# Substitutions in a minibinder against a MoaD/ThiS family protein

The target is a MoaD/ThiS family protein from Nitrososphaerota.

Target sequence: MMAVHEDSMIKVSVDYVALIADLMSKHREIIELPRGSSVKDLINKLVARSNGLKDILQEIGVIVIVNGLSSKSNKVLNDGDKVVLLPPASGG

Starting binder sequence: NILALLQKLISLIEEAAKKSEPSSAVYDFPILLDILKQTYEPMEAGEDGEDNKKLLIEIVKVLMEQVEEYVSGPIKDKMIEILKKLIKAIESQ

Backbone model:
């Protein structure tokens, strides 16, 4: 069976927390990605839409949580995954 | 114990939400509580304990920052005390 359109894409929900929600002007979003996309691919897509997010990633970083677990940038995302973007806690 | 502290924290957050005006904290607290629960469940099962421990502590620290910024009155002090105890309990795992 060949999936061409809808089956070639996944949908992930992304929750934005604290200053990230302010930068994105929203708390939650559904993002479509090609099947096989990674956390890195998701972040690149979001950064392309927000210079503020790009700056925060470079200056302090962002914690990416997928289904309640910390994630490496190369983790492959699946349809229905729940992603949370969290700023690092302020260090002393 | 960690579960008891989480349940008390949830109760305090719900109490604070009933008394306050809608704010960005109203949206952040449910999200932070949800990921705390999701992150704690694997830790309780004993998998990847060190990574989960670090993640749990980071989530609690962010939650504490949100409480410091958006919660006022005596309930704030209670929430901060529980959050500090929670960090210590997680570190003791």
């Amino acid at each position: 069976m060949m999936a061409v359109h809808e089956d070639s894409m996944i949908k992930v929900s992304v929750d934005y927390v604290a200053l990230i929600a302010d930068l994105m002007s929203k708390h939650r979003e559904i993002i479509e990605l090609p099947r096989g996309s990674s956390v890195k691919d998701l972040i690149n897509k979001l950064v392309a839409r927000s210079n503020g997010l790009k700056d925060i990633l470079q200056e302090i970083g962002v914690i990416v949580i997928v289904n309640g677990l910390s994630s490496k940038s190369n983790k492959v995302l699946n349809d229905g995954d729940k992603v949370v973007l969290l700023p690092p806690a302020s260090g002393g | 114990n960690i579960l008891a502290l989480l349940q008390k924290l949830i109760s305090l957050i719900e109490e604070a939400a009933k008394k306050s005006e809608p704010s960005s904290a109203v949206y952040d607290f449910p999200i932070l509580l949800d990921i705390l629960k999701q992150t704690y469940e694997p830790m309780e099962a004993g998998e990847d304990g060190e990574d989960n421990k670090k993640l749990l502590i980071e989530i609690v620290k962010v939650l504490m920052e949100q409480v410091e910024e958006y919660v006022s009155g005596p309930i704030k002090d209670k929430m901060i005390e529980i959050l500090k105890k929670l960090i210590k309990a997680i570190e003791s795992q």

All structures and binding effects described here are computed predictions, not measurements.

## 1. Asp28→Asn + Glu58→Phe

In the starting design, the first baseline, Asp28 in binder helix 2 hydrogen-bonds to the backbone of target Ala18. Glu58, in binder helix 3, rests against target Ile63 and bonds to the Ala89 backbone. The predicted effect of replacing both is strongly negative. The mutant cannot be placed reliably on the target, so its contacts are unknown. Phenylalanine cannot form a side-chain hydrogen bond like glutamate's, but either substitution could be responsible.

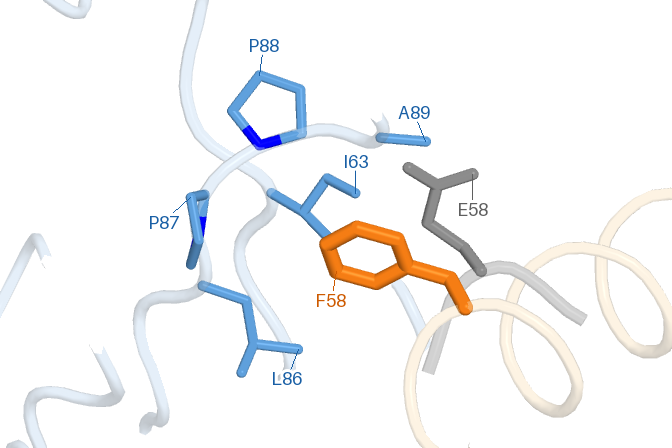
Glu58→Phe near target Ile63 and Leu86 to Ala89, with the old side chain gray, the new one orange and target residues blue. The close-ups each come from a single predicted structure, whose polar contacts are dashed; some don't hold up in repeat predictions, and the text doesn't count them.

## 2. Gln38→Glu + Glu65→Asp

Binder Gln38 (helix 2) hydrogen-bonds to the backbone of target Gly68, while binder Glu65 (helix 3) touches target Ala89 and bonds to Ser90. This mutant is expected to be a stronger binder and becomes the baseline. Glu38 forms a salt bridge with target Lys82, and the shorter Asp65 leaves Ala89 but retains the Ser90 hydrogen bonds. The new charge pair is a plausible source of the gain, although neither substitution is tested alone.

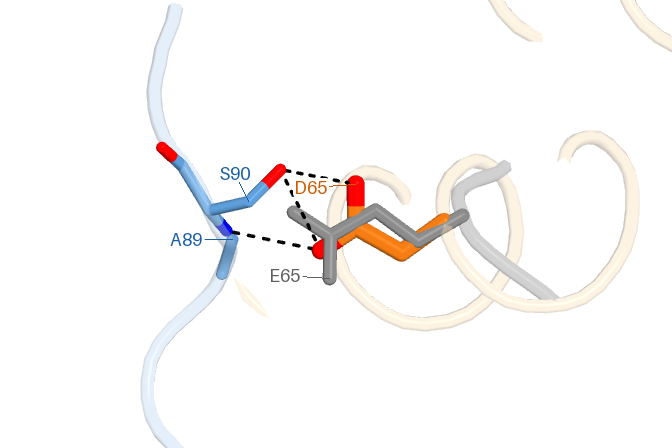
Glu65→Asp beside target Ala89 and Ser90.

## 3. Pro42→Asn

Pro42 in binder helix 2 touches target Leu69 in the starting design but has no consistent contact in the current baseline. Its replacement is predicted to be advantageous and is carried forward. Asn42 hydrogen-bonds to the backbone of target Asn67 and Gly68 and lies against Leu69. Binder Glu38 also gains contact with this loop, and binder Ile35 with target Ile65. The amide probably helps by offering the loop backbone hydrogen bonds that a proline ring cannot.

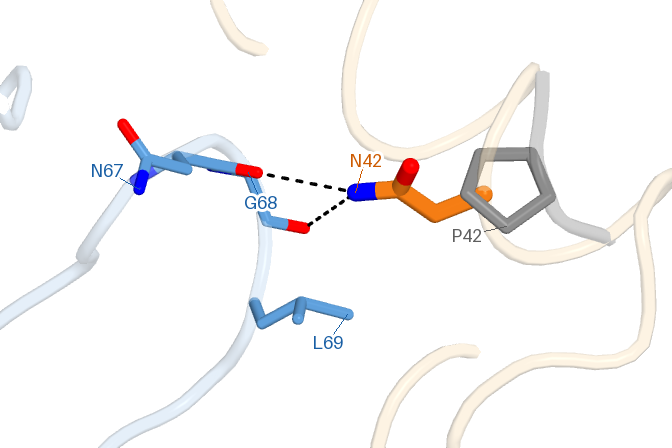
Pro42→Asn with target Asn67, Gly68 and Leu69.

## 4. Glu58→Leu + Val62→Thr

Both residues, in binder helix 3, meet target Ala89: Glu58 bonds to its backbone while touching target Ile63, and Val62 makes a nonpolar contact. The pair of substitutions is predicted to be severely damaging. Leu58 keeps only the Ile63 contact, and Thr62 merely grazes target Val17. Binder Lys61 also loses target Ala89, and binder Asp65 its bond to the target Ser90 backbone. Together, the changes appear to loosen the hold of helix 3 on this loop.

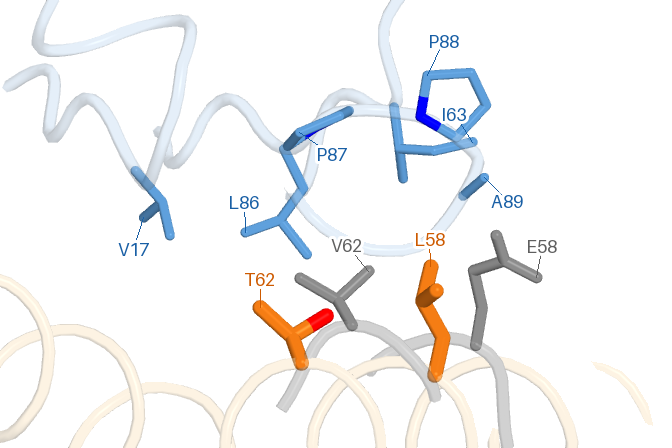
Glu58→Leu + Val62→Thr near target Val17, Ile63 and Leu86 to Ala89.

## 5. Ser24→Asn + Glu38→Tyr

In binder helix 2, Ser24 lightly contacts target Asp22 and His27, while Glu38 lies against target Asn67 and Gly68 and pairs with Lys82. The mutant is expected to be a weaker binder. Asn24 gains a hydrogen bond to Asp22, but Tyr38 retains only Gly68, and binder Ile31 loses target Val17. Giving up the salt bridge for a neutral ring may cost more than the new bond returns.

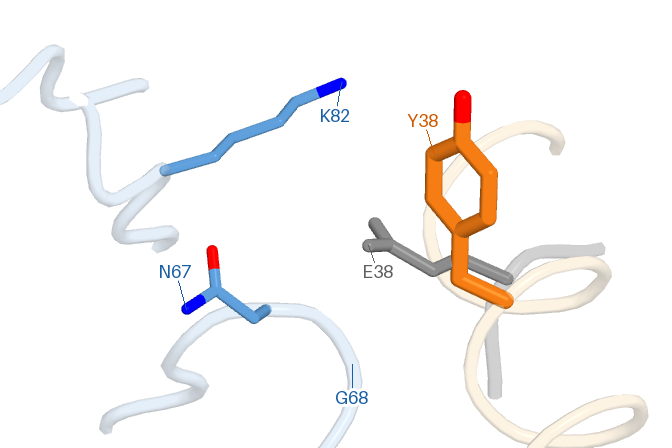
Glu38→Tyr with target Asn67, Gly68 and Lys82.

## 6. Asp28→Trp + Ile31→Tyr

Binder Asp28 touches target Val17 and bonds to the Ala18 backbone. One turn along helix 2, Ile31 covers target Asp15 and Val17. With both made aromatic, the predicted effect is strongly negative. Trp28 spreads over target Val17, Ala18, Ala21 and His27 without the hydrogen bond, and Tyr31 only brushes target Asp15 and Arg28. The broader tryptophan contact apparently fails to offset the lost bond and isoleucine packing.

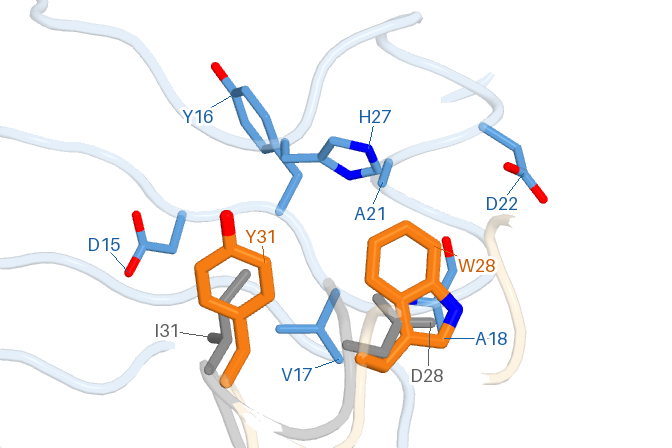
Asp28→Trp + Ile31→Tyr near target Asp15 to Ala18, Ala21, Asp22 and His27.

## 7. Asp48→Glu

Asp48 sits in a binder loop and touches target Leu69. Lengthening it is predicted to be tolerated without benefit, so the baseline keeps aspartate. Glu48 has no persistent target contact, which suggests that this contact with Leu69 contributes little.

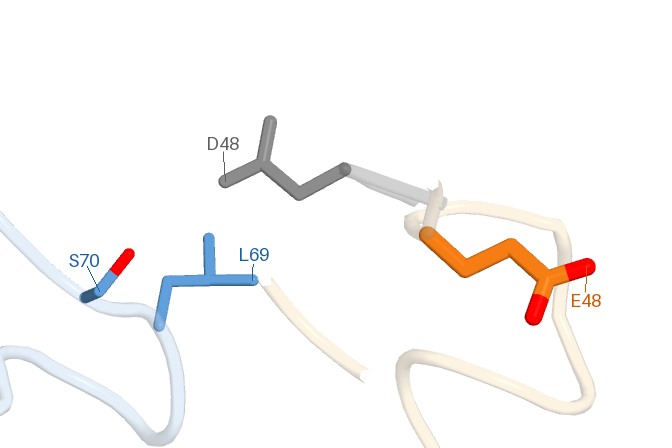
Asp48→Glu near target Leu69 and Ser70.

## 8. Leu55→Arg + Glu58→Lys

In binder helix 3, Leu55 nestles among target Ile65, Leu69 and Ser70, and Glu58 spans target Ile63 and the Ala89 backbone. A much weaker binder is expected from these substitutions. No dependable bound arrangement emerges. Arginine would bring charge to a largely nonpolar patch, and lysine cannot accept a hydrogen bond as glutamate does, so either or both could explain the result.

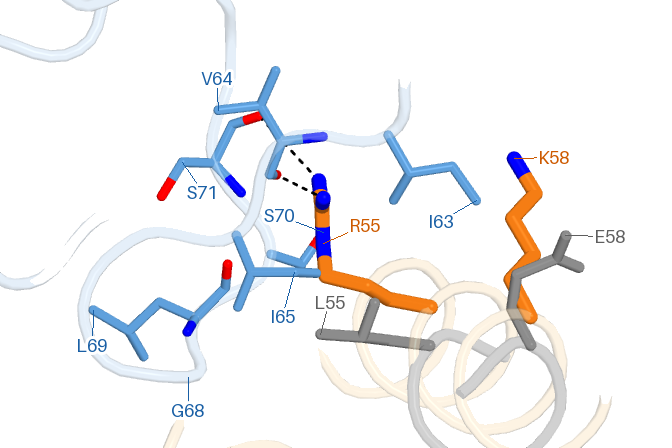
Leu55→Arg + Glu58→Lys near target Ile63 to Ile65 and Gly68 to Ser71.

## 9. Tyr40→Phe

Tyr40, in binder helix 2, makes no sustained contact with the target. The predicted effect of removing its hydroxyl is neutral, and the baseline is unchanged. Phe40 likewise stays out of the interface, which probably explains the indifference.

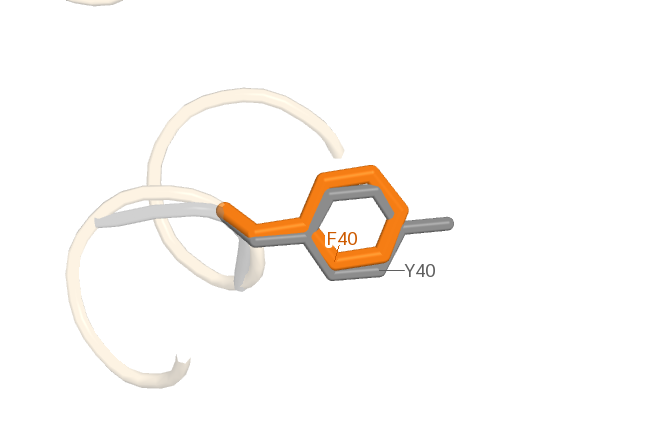
Tyr40→Phe, with no target residue near enough to be shown.

## 10. Ile59→Val + Val62→Met

From binder helix 3, Ile59 contacts target Ile65 and Val62 contacts target Ala89. Shortening the first and lengthening the second is predicted to be highly damaging. Val59 scarcely reaches target Ile65 and Leu86, and Met62 shifts to target Pro87. In helix 2, binder Thr39 and Asn42 lose their bonds to the backbone of target Gly68 and Asn67, respectively. Both new residues are hydrophobic, so size and shape seem to matter here, perhaps for seating both helices.

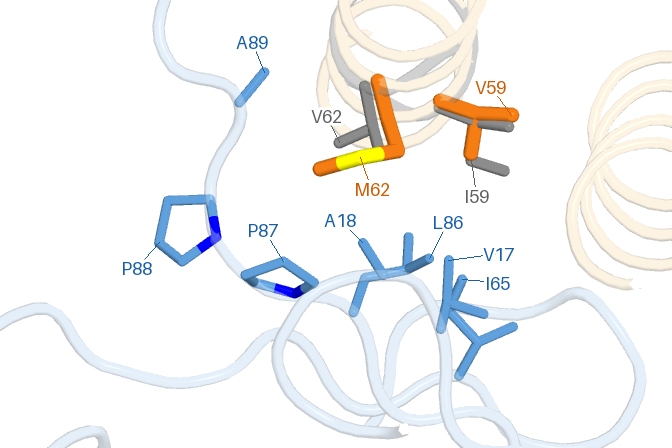
Ile59→Val + Val62→Met near target Val17, Ala18, Ile65 and Leu86 to Ala89.

## 11. Asp28→Ala + Leu32→Asp

Asp28 and Leu32 in binder helix 2 both touch target Val17, and Asp28 also bonds to the target Ala18 backbone. For this pair, the predicted effect is sharply negative. The bound position is too uncertain to assign contacts. Alanine cannot supply the side-chain hydrogen bond, and Asp32 would set a charge against a nonpolar valine; both are plausible penalties.

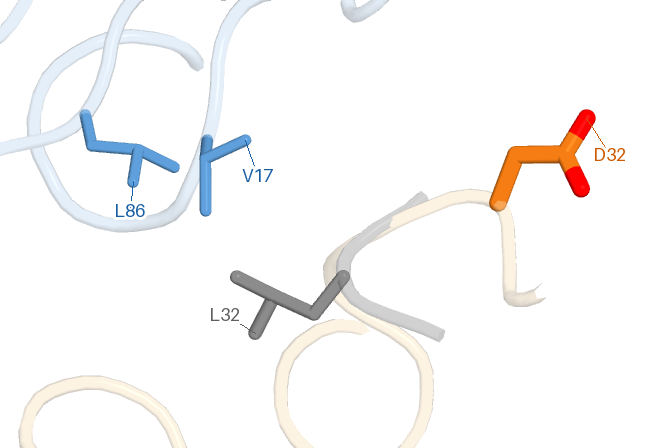
Leu32→Asp near target Val17 and Leu86, with the mutant superimposed on the baseline's pose.

## 12. Ile31→Thr + Ile35→Met

These isoleucines in binder helix 2 face the target's strands, with Ile31 on Asp15 and Val17, and Ile35 on Ile65 and Val84. The mutant is expected to be a far weaker binder. Met35 keeps the same partners, whereas Thr31 retains only Asp15. The smaller, more polar threonine may leave Val17 poorly covered, though a cost from the flexible methionine cannot be excluded.

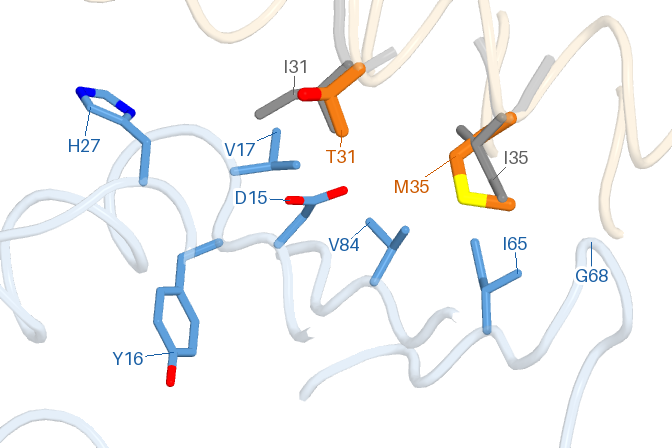
Ile31→Thr + Ile35→Met near target residues including Asp15, Val17, Ile65 and Val84.

## 13. Asp51→Glu

Asp51 in binder helix 3 makes only glancing contact with target Ser70. The substitution is predicted to be tolerated, with essentially no change, and is not retained. Glu51 has the same charge and the same marginal contact, so its extra reach appears to add nothing.

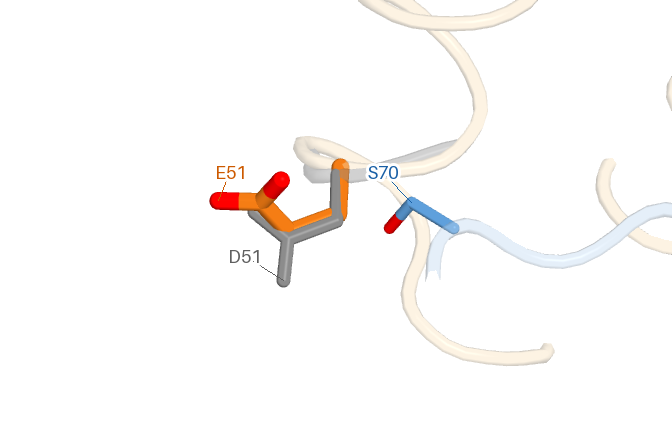
Asp51→Glu beside target Ser70.

## 14. Asp28→Val + Ile31→His

In binder helix 2, Asp28 bonds to the target Ala18 backbone, Ile31 touches target Asp15, and both contact target Val17. The predicted effect of the substitutions is negative. His31 gains a hydrogen bond to Asp15 and Val28 touches Ala18 without bonding, but neither holds Val17. Binder Ile35 also loses target Ile65, and binder Thr39 its bond to target Gly68. The new polar contact seems insufficient to cover these losses.

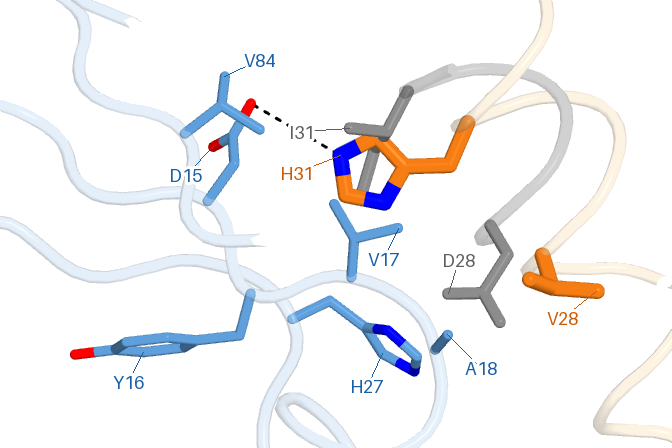
Asp28→Val + Ile31→His near target Asp15 to Ala18, His27 and Val84.

## 15. Tyr27→Glu + Asn52→Thr

Binder Tyr27 (helix 2) leans on target His27, and binder Asn52 (helix 3) skims target Gly68, Leu69 and Ser70. This combination is predicted to be advantageous, and both substitutions enter the baseline. Glu27 keeps the His27 contact and adds a hydrogen bond, while Thr52 only grazes Leu69. Binder Ser24 (through its backbone) and Asp28 now also bond to the histidine, and binder Ile31 rests against it. This network is the likeliest reason for the gain, though Glu27 is not tested separately from Thr52.

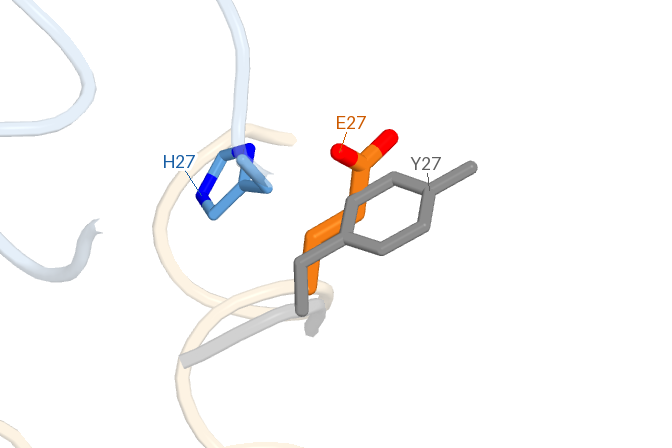
Binder Tyr27→Glu beside target His27.

## 16. Asp28→Asn + Glu41→Ala

Binder Asp28 now touches target Val17 and bonds to His27 and the Ala18 backbone. Glu41, farther along binder helix 2, has no regular target partner. The predicted effect is neutral, and the baseline stands. Asn28 preserves the hydrogen bonds and Ala41 remains out of contact, suggesting that position 28 needs hydrogen bonding more than charge. This also points to Phe58 as the problem in mutant 1, although the baselines differ.

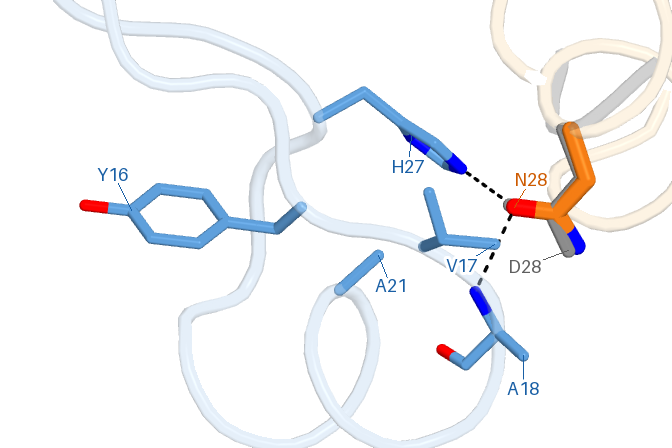
Asp28→Asn near target Tyr16 to Ala18, Ala21 and His27.

## 17. Leu3→Pro + Gln7→Lys

Leu3 and Gln7 lie in binder helix 1, outside the interface. Their replacement is predicted to be tolerated but brings no gain and is not kept. Neither new residue engages the target, and proline may be accommodated because it is so near the start of the chain. A salt bridge between binder Asp34 and target Lys82 disappears, for reasons the contacts do not explain.

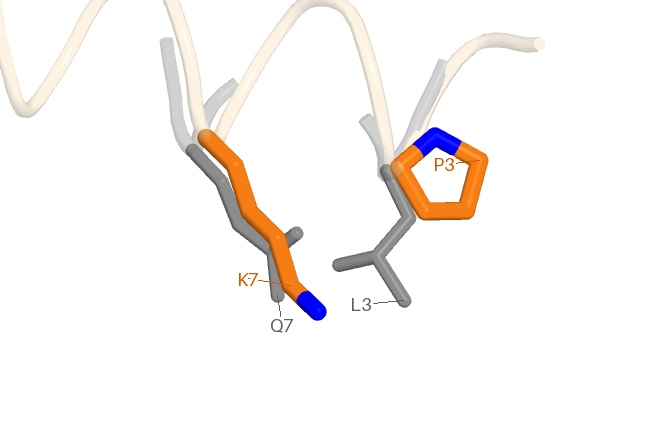
Leu3→Pro + Gln7→Lys, with no target residue close enough to appear.

## Best design and predicted preferences

Mutant 15 is the best design overall and is expected to be a much stronger binder than the starting design. It carries Tyr27→Glu + Gln38→Glu + Pro42→Asn + Asn52→Thr + Glu65→Asp.

Final binder sequence: NILALLQKLISLIEEAAKKSEPSSAVEDFPILLDILKETYENMEAGEDGEDTKKLLIEIVKVLMDQVEEYVSGPIKDKMIEILKKLIKAIESQ

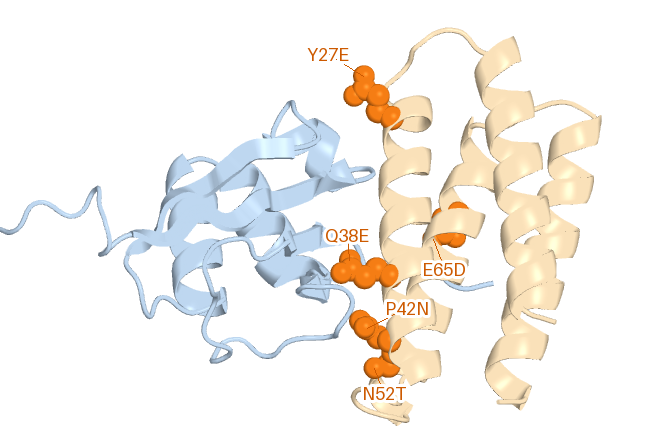
The final complex, with the target pale blue, the binder pale orange and side chains that differ from the start as orange spheres.

The predictions favor a closely fitted aliphatic center on binder helices 2 and 3. Binder Ile31 and Leu32 cover target Val17, binder Ile35, Leu55 and Ile59 surround target Ile65, and binder Val62 meets target Ala89.

Around this center they favor polar side chains, many bonding to the target's loop backbone. The clearest case is binder Asn42 with target Asn67 and Gly68. Others, with the binder residue named first, are Glu27 with His27, Asp28 or Asn28 with Ala18 and His27, Thr39 with Gly68, Glu58 with Ala89, and Asp65 with Ser90. An acidic residue near target Lys82 also appears useful, although in the final model binder Asp34 forms that salt bridge while Glu38 lies against the target loop.

The predictions disfavor adding charge or polarity to the center, resizing its side chains, and replacing the hydrogen-bonding residues at binder positions 28 and 58 with hydrophobic ones. These cautions rest on paired substitutions, so individual contributions remain uncertain. Conservative changes at the margins, such as binder positions 40, 48 and 51, are predicted to offer little.